A patch of protein surface that mixes leucine and methionine with glutamate, glutamine and serine poses an awkward problem: a binder has to cover the greasy groups without leaving the polar ones short of hydrogen bonds. Here that patch lay on a bacterial dinitrogenase iron-molybdenum cofactor biosynthesis domain-containing protein, and the binder was a nanobody. All structures and binding effects below were computed, not measured.

Target sequence: MIIFISAQEPKLDGAIDERFGRCPYLIKMDTESGQWEALANPGASHSGGAGVAAAQFLIDQKANVAISGDFGPHAASALAAANVEMRLFGDHTSSVQQILSRYEQGLLPAFK

Starting nanobody: EVQLVESGGGLVQPGGSLRLSCAASGFTFSGYLMSWVRQAPGKGLEWVAVITSIFGETDYVDSVKGRFTISRDNAKKSLYLQMNSLRAEDTAVYYCARHRKGGNAYEIGSIDVRGQGTLVTVSS

Folding the sequences together gives this model.
Amino acid sequence: MIIFISAQEPKLDGAIDERFGRCPYLIKMDTESGQWEALANPGASHSGGAGVAAAQFLIDQKANVAISGDFGPHAASALAAANVEMRLFGDHTSSVQQILSRYEQGLLPAFK
Amino acid sequence: EVQLVESGGGLVQPGGSLRLSCAASGFTFSGYLMSWVRQAPGKGLEWVAVITSIFGETDYVDSVKGRFTISRDNAKKSLYLQMNSLRAEDTAVYYCARHRKGGNAYEIGSIDVRGQGTLVTVSS
């Protein structure tokens, strides 16, 4: 399963970023292998449509789950059409690793 | 066929130790959150401990903290429970349990597979 998290820094113990479309990094985690990588978010450099560009990037990367502080309506529509599960950070978390742990434990709220 | 097979139960005196094992087959063990749950005579099912698959993070019911240690070996598709400083109230049938994907780690209702159990009796 491929999970993406919006992040400020290119590391697992780095801070999350509330912004899906304009965060500088997207952390990609493969839950079956345990391998991860930090990818530059193509949405961050767009003059407009950042969220849609980020969503398309996730779809091209075969994402199953996207986790962020929020999703704009156009990004959410694109991700939903591709059957990408959307989860929110919720309270009391500050790092990518903490978010991945809470997701695995079934503790992150769904984006509606 | 998905199977979980527990072993290592037995009779032990108070203060003693036991190590439970669970052999998993028929599914990608490393993809699942795993737990130990127990049922004391005449009681309902009680969650005891949980371990995550990616980072191996653990949590326990308060009554066993500091005495029990859950662990897993994903390469061997095995789950373990080291039980130290056993007390009479630890007497129960212990079950290895798999949580459904997306289930809450702390809820019995998220368990979709359970073994037949192994009996632990703590008695003088």

Numbering runs sequentially along each chain, not by an antibody scheme. The starting design, the first lead, placed its CDR2 and CDR3 loops against a target helix bearing Q97, L100, S101, E104 and Q105, and against neighboring loops.

## Variant 1: N104→I, Y106→F

In CDR3, N104 grazed target Q105, G106 and L107, while Y106 brushed Q105 and L107. Under N104→I and Y106→F, predicted binding was worse. No reliable pose emerged, so it was unclear whether losing either polar group mattered.

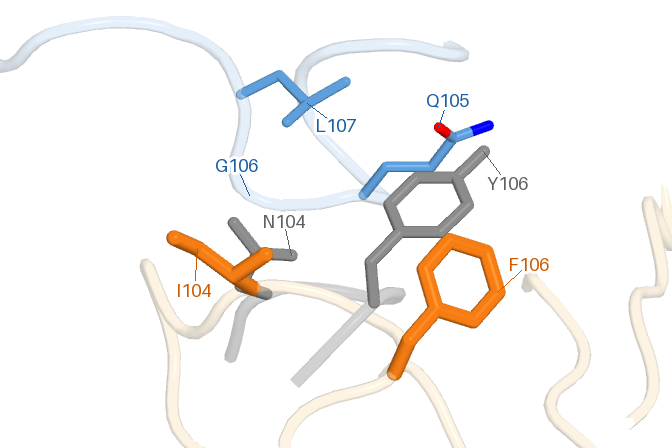
N104→I and Y106→F beside target Q105, G106 and L107, with old side chains gray, new ones orange and target residues blue. Throughout, dashed lines are the polar contacts of just the one model drawn; only those that persist from model to model count as bonds in the text.

## Variant 2: T52→N, A105→H

Binder T52 rested against target E104 and Q105, and binder A105 lay against Q105, with a hydrogen bond between their backbones. The predicted effect of T52→N and A105→H, judged against the current lead, was weaker binding. The new contacts were uncertain, though histidine may have been too bulky where the backbones met.

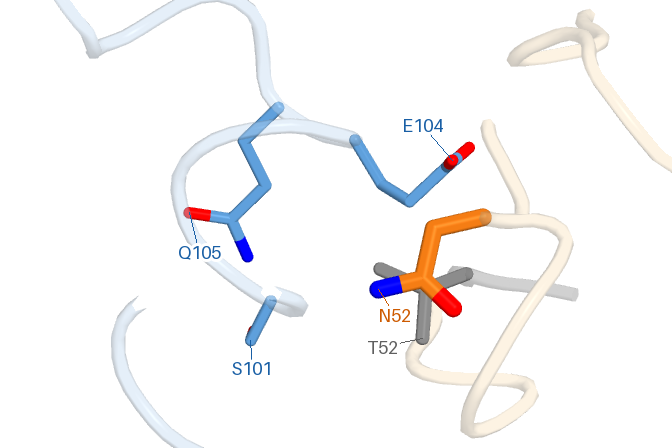
T52→N beside target S101, E104 and Q105.

## Variant 3: T52→V, Y106→W

T52→V swapped a hydroxyl for a methyl against target E104 and Q105, and Y106→W enlarged a ring that skimmed target Q105 and L107. Incorporating both was expected to reduce affinity. The nanobody could not be placed reliably, but those polar neighbors may prefer threonine to valine.

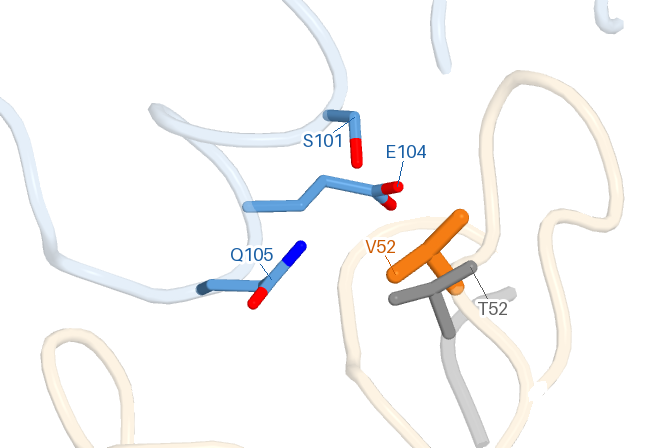
T52→V with target S101, E104 and Q105.

## Variant 4: F55→V and CDR3 substitutions

F55→V removed the ring lying against target L12, Q97 and L100. With it came G103→Q, A105→N and Y106→L, all at positions touching target Q105. The set was judged likely to be detrimental to binding. No dependable structure resulted; valine's shorter reach toward the leucines was one possible cause.

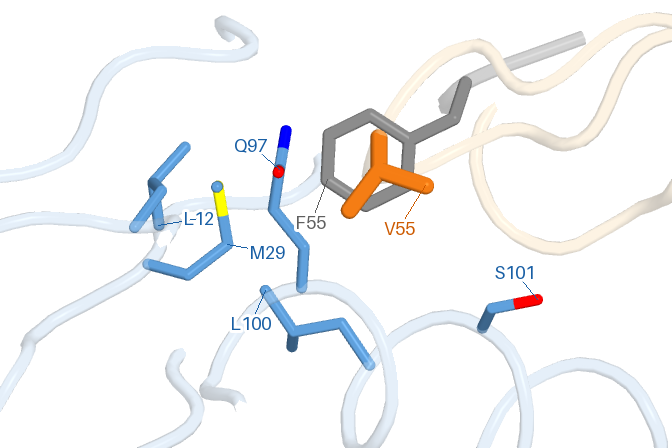
F55→V among target L12, M29, Q97 and L100.

## Variant 5: S30→T, I54→L

S30 in CDR1 just reached target E32. I54 in CDR2 sat against target T31 and E104, with a backbone hydrogen bond to the latter. When S30→T and I54→L were modeled, the complex was stabilized, and this became the current lead.

T30 now packed against target E32, while L54 kept the hydrogen bond and nestled against target M29 and T31. Leucine branches farther from the backbone than isoleucine, which may have helped it reach the methionine, although either substitution could explain the gain.

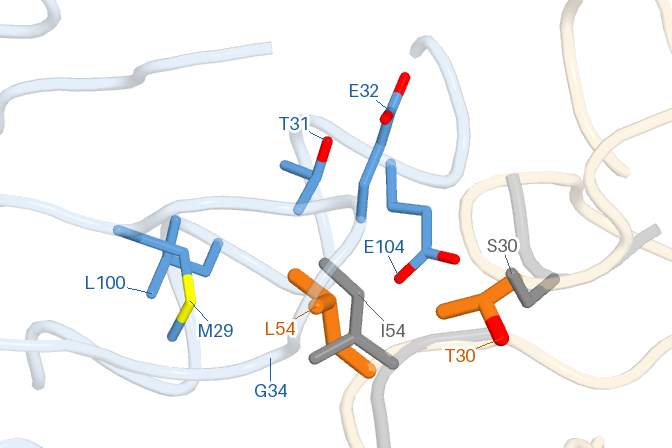
I54→L and S30→T with target M29, T31, E32 and E104.

## Variant 6: L33→N, L54→Q

Binder L33 leaned on target Q105, and L54 on target M29 and T31. Under L33→N and L54→Q, computed binding was far worse. There was no trustworthy pose, but replacing both leucines with amides plausibly sacrificed nonpolar packing and added groups that are costly to pull from water.

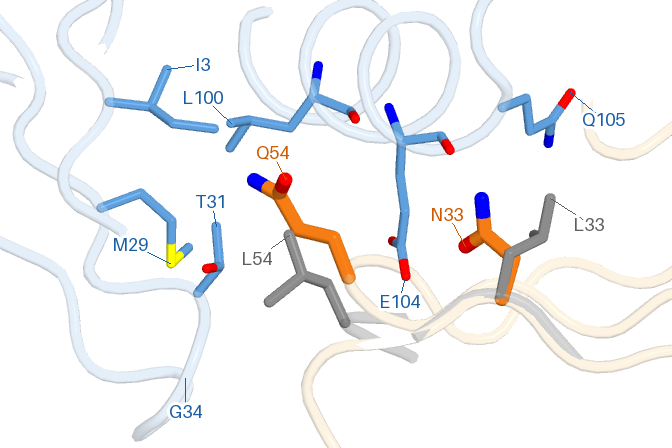
L54→Q and L33→N laid onto the earlier design's pose, near target M29, T31, E104 and Q105.

## Variant 7: F55→Y, Y106→N

F55→Y added a hydroxyl to the ring facing target L12, Q97 and L100, while Y106→N removed a ring that brushed target Q105. The predicted effect on binding was a large reduction. The geometry was unresolved. A hydroxyl may sit poorly among leucines, but the CDR3 change could also have been responsible.

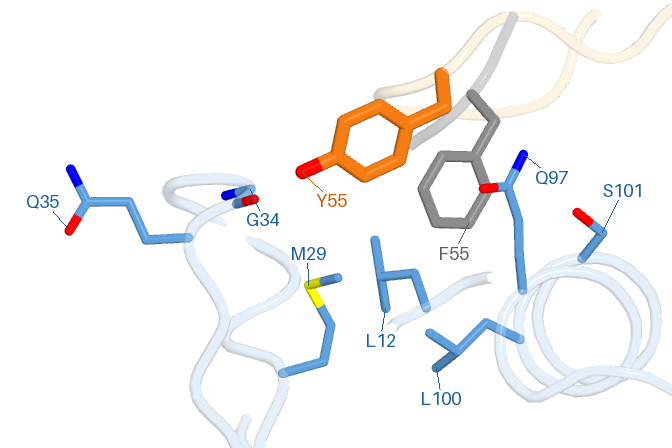
F55→Y overlaid on the earlier design's pose, near target L12, M29, Q97 and L100.

## Variant 8: G31→N, E57→D

Binder G31 lightly touched target T31, and E57 hydrogen-bonded to target S101. Incorporating G31→N and E57→D was expected to leave affinity about the same, so neither was kept. The shorter D57 preserved the bond and N31 only grazed target T31 and E32, which may explain the small effect, though binder T30 lost its packing against E32.

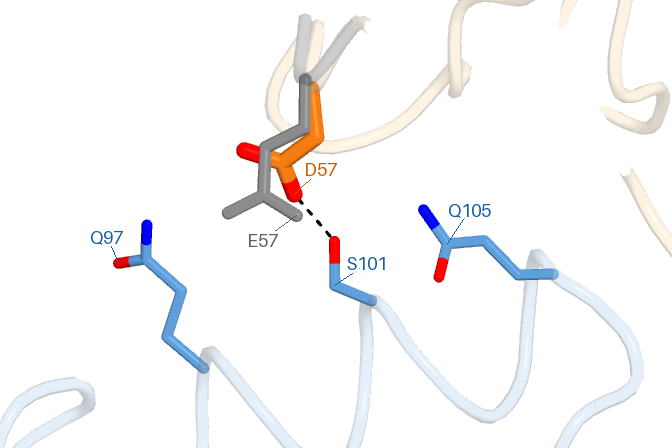
E57→D beside target Q97, S101 and Q105.

## Variant 9: CDR1 and CDR2 substitutions

G31→L and Y32→H altered residues that skimmed target T31 and E104, respectively. L54→K replaced the leucine against target M29 and T31, and E57→L the partner of target S101. Relative to the current lead, the set was predicted to be highly detrimental to binding. No convincing pose was found. Lysine may have brought charge into a greasy spot, and a leucine side chain cannot hydrogen-bond to serine.

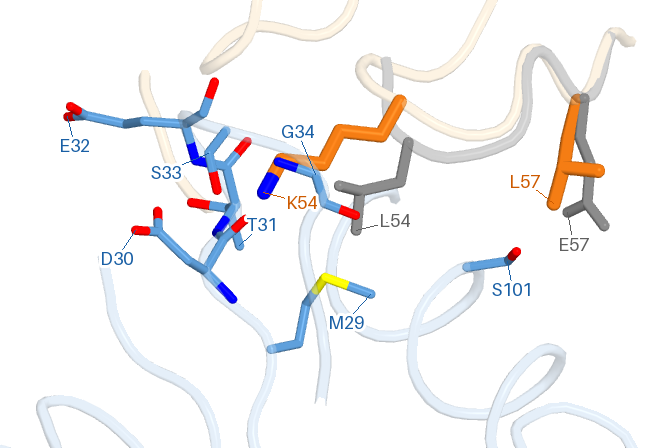
L54→K and E57→L laid onto the earlier design's pose, near target M29, T31 and S101.

## Variant 10: E57→T, H99→P

Binder E57 bonded to target S101, whereas H99 in CDR3 made no consistent contact. When E57→T and H99→P were modeled, the complex was stabilized, and both entered the current lead.

T57 kept the hydrogen bond and also packed against S101, although binder T30 and T52 lost packing against target E32 and Q105, respectively. Threonine's compact pairing of hydroxyl and methyl may suit this spot. P99 still made no steady contact, but could have helped by restraining CDR3.

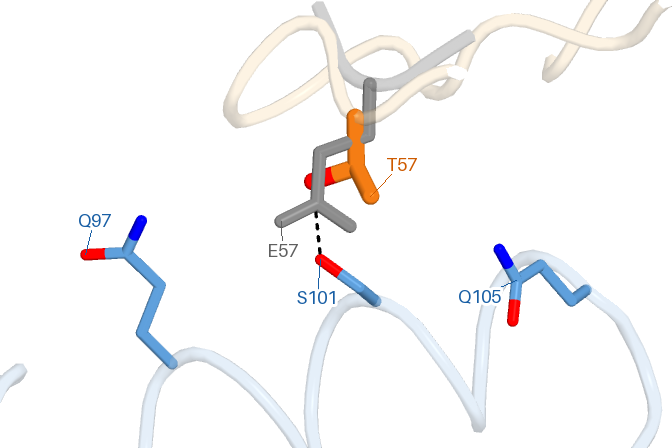
E57→T beside target Q97, S101 and Q105.

## Variant 11: CDR1 and CDR3 substitutions

This variant combined T30→R, L33→T, N104→F and Y106→I. In the current lead, T30 and N104 only brushed target loops, L33 lay against target E104 and Q105, and Y106 now packed against target Q105 and L107. Under these substitutions, predicted binding was far worse.

R30 grazed target E32 and S33, binder T33 and S53 gained hydrogen bonds to target E104, and F104 covered target G106 and L107. I106, however, lost steady contact. The packing surrendered at positions 33 and 106 may have outweighed the additions.

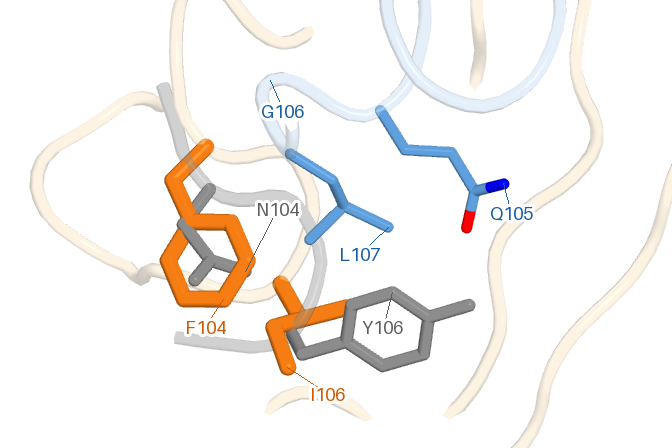
N104→F and Y106→I beside target Q105, G106 and L107.

## Variant 12: CDR2 substitutions and G103→S

T52→V, L54→F and T57→S changed residues that together covered target M29, T31, S101 and E104, while G103→S changed one grazing target Q105 and G106. The computed effect on binding was a steep reduction. Without a reliable pose the cause stayed open, though phenylalanine may have been too large for position 54.

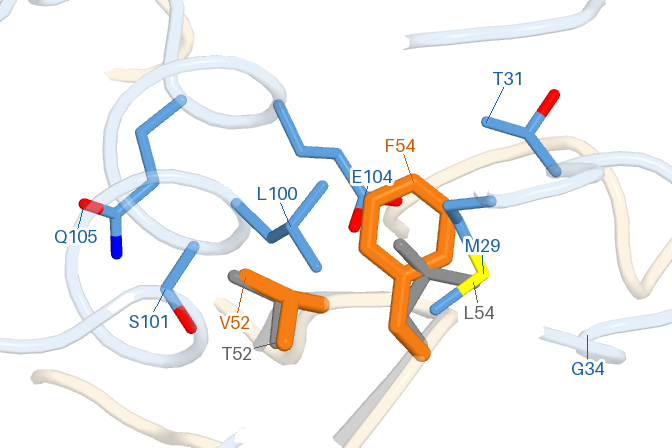
L54→F and T52→V with target M29, T31, S101 and E104.

## Variant 13: T52→S and CDR3 substitutions

T52→S trimmed a side chain resting on target S101 and E104, and Y106→F one resting on target Q105 and L107. G102→R and G103→R replaced glycines with little or no contact. Incorporating the set was expected to reduce affinity sharply. Its contacts could not be established, but adjacent arginines might have crowded or reshaped CDR3.

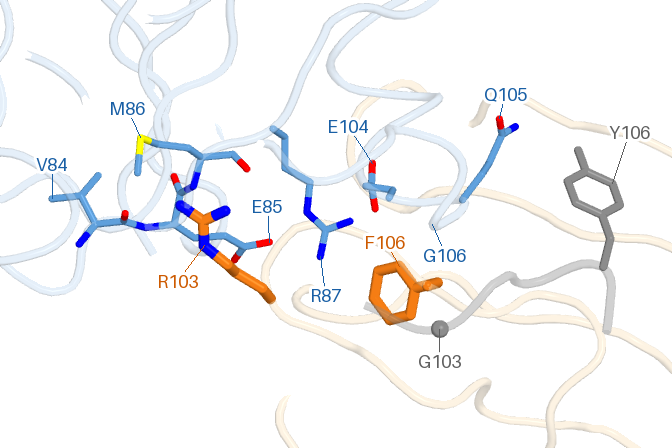
Y106→F and G103→R overlaid on the earlier design's pose, near target E85, R87, Q105 and G106.

## Variant 14: CDR2 and CDR3 substitutions

L54→R and F55→S replaced the pair covering target L12, M29 and L100, while N104→V and Y106→I changed neighbors of target Q105 and L107. The combination was predicted to be strongly detrimental to binding. No credible pose emerged; a charged residue and a small polar one probably made poor partners for that hydrophobic patch.

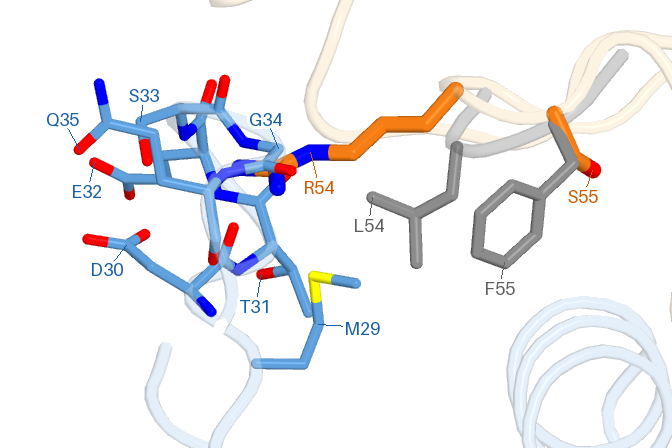
L54→R and F55→S laid onto the earlier design's pose, near target M29 through Q35.

## Variant 15: L54→V, G103→S

Binder L54 packed against target M29, T31 and E104, and G103 skimmed target Q105 and G106. When L54→V and G103→S were modeled, the complex was destabilized.

V54 retained M29, T31 and the backbone hydrogen bond but no longer packed against E104. S103 remained peripheral, and binder F55 gained contact with M29. Valine may have filled the space less well, or the loop may have missed glycine's flexibility.

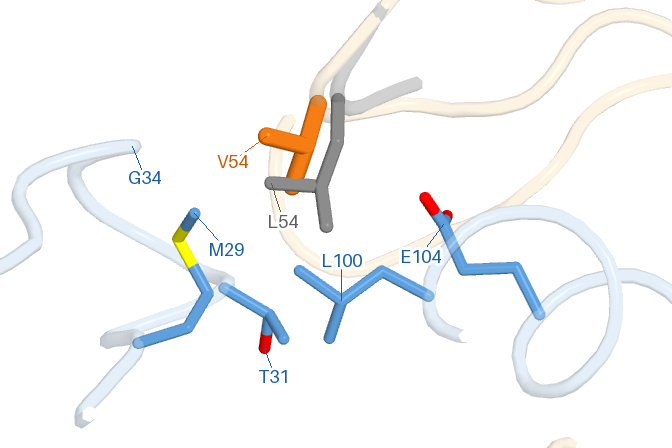
L54→V among target M29, T31, L100 and E104.

## Variant 16: substitutions across the CDRs

This variant combined T30→N, G31→N, S53→A and G109→T. T30 grazed target T31 and E32, and neither glycine made steady contact. S53 held target E104 through a backbone hydrogen bond, its original side-chain bond already absent. Under these substitutions, predicted binding was better, and all were kept.

A53 preserved the backbone bond, N31 brushed target T31 and E32, and N30 and T109 had no steady contact. Binder T52 regained target Q105, and F55 reached target M29. The loops may have settled more snugly, but the contacts singled out no one substitution.

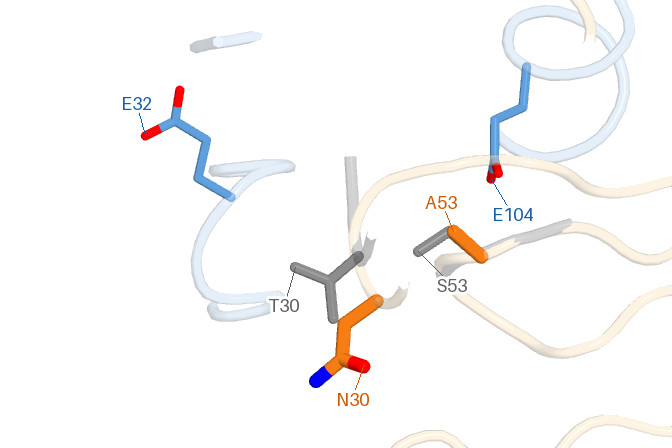
S53→A and T30→N with target E32 and E104.

## What this target wants from a binder

Variant 16 was the best design overall, predicted to bind far better than the start. It carried S30→N, G31→N, S53→A, I54→L, E57→T, H99→P and G109→T.

Final nanobody: EVQLVESGGGLVQPGGSLRLSCAASGFTFNNYLMSWVRQAPGKGLEWVAVITALFGTTDYVDSVKGRFTISRDNAKKSLYLQMNSLRAEDTAVYYCARPRKGGNAYEITSIDVRGQGTLVTVSS

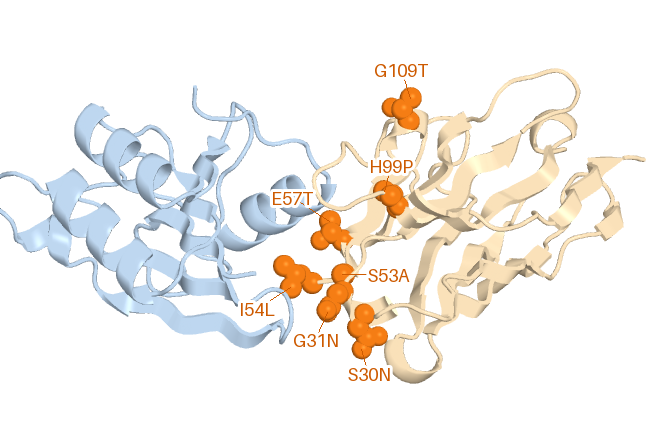
The whole final complex, with the target pale blue, the binder pale orange and side chains that differ from the start as orange spheres.

The predictions favored a hydrophobic pair in CDR2: leucine at 54 against target M29, T31 and E104, and phenylalanine at 55 against target L12, M29, Q97 and L100. Along the helix they favored compact residues, with binder T52 packing against it and T57 hydrogen-bonding to target S101. Backbone hydrogen bonds tied binder A53 and L54 to target E104, and binder A105 to target Q105. Larger side chains completed the interface, with binder L33 against target E104 and Q105, and the Y106 ring against target Q105 and L107.

The predictions disfavored variants with polar or charged residues at 54 or 55, a size change at either, polar replacements for L33, or any tested replacement of T52, G103, N104, A105 or Y106. Because every substitution traveled with others, these preferences are firmer for the combinations than for any single position.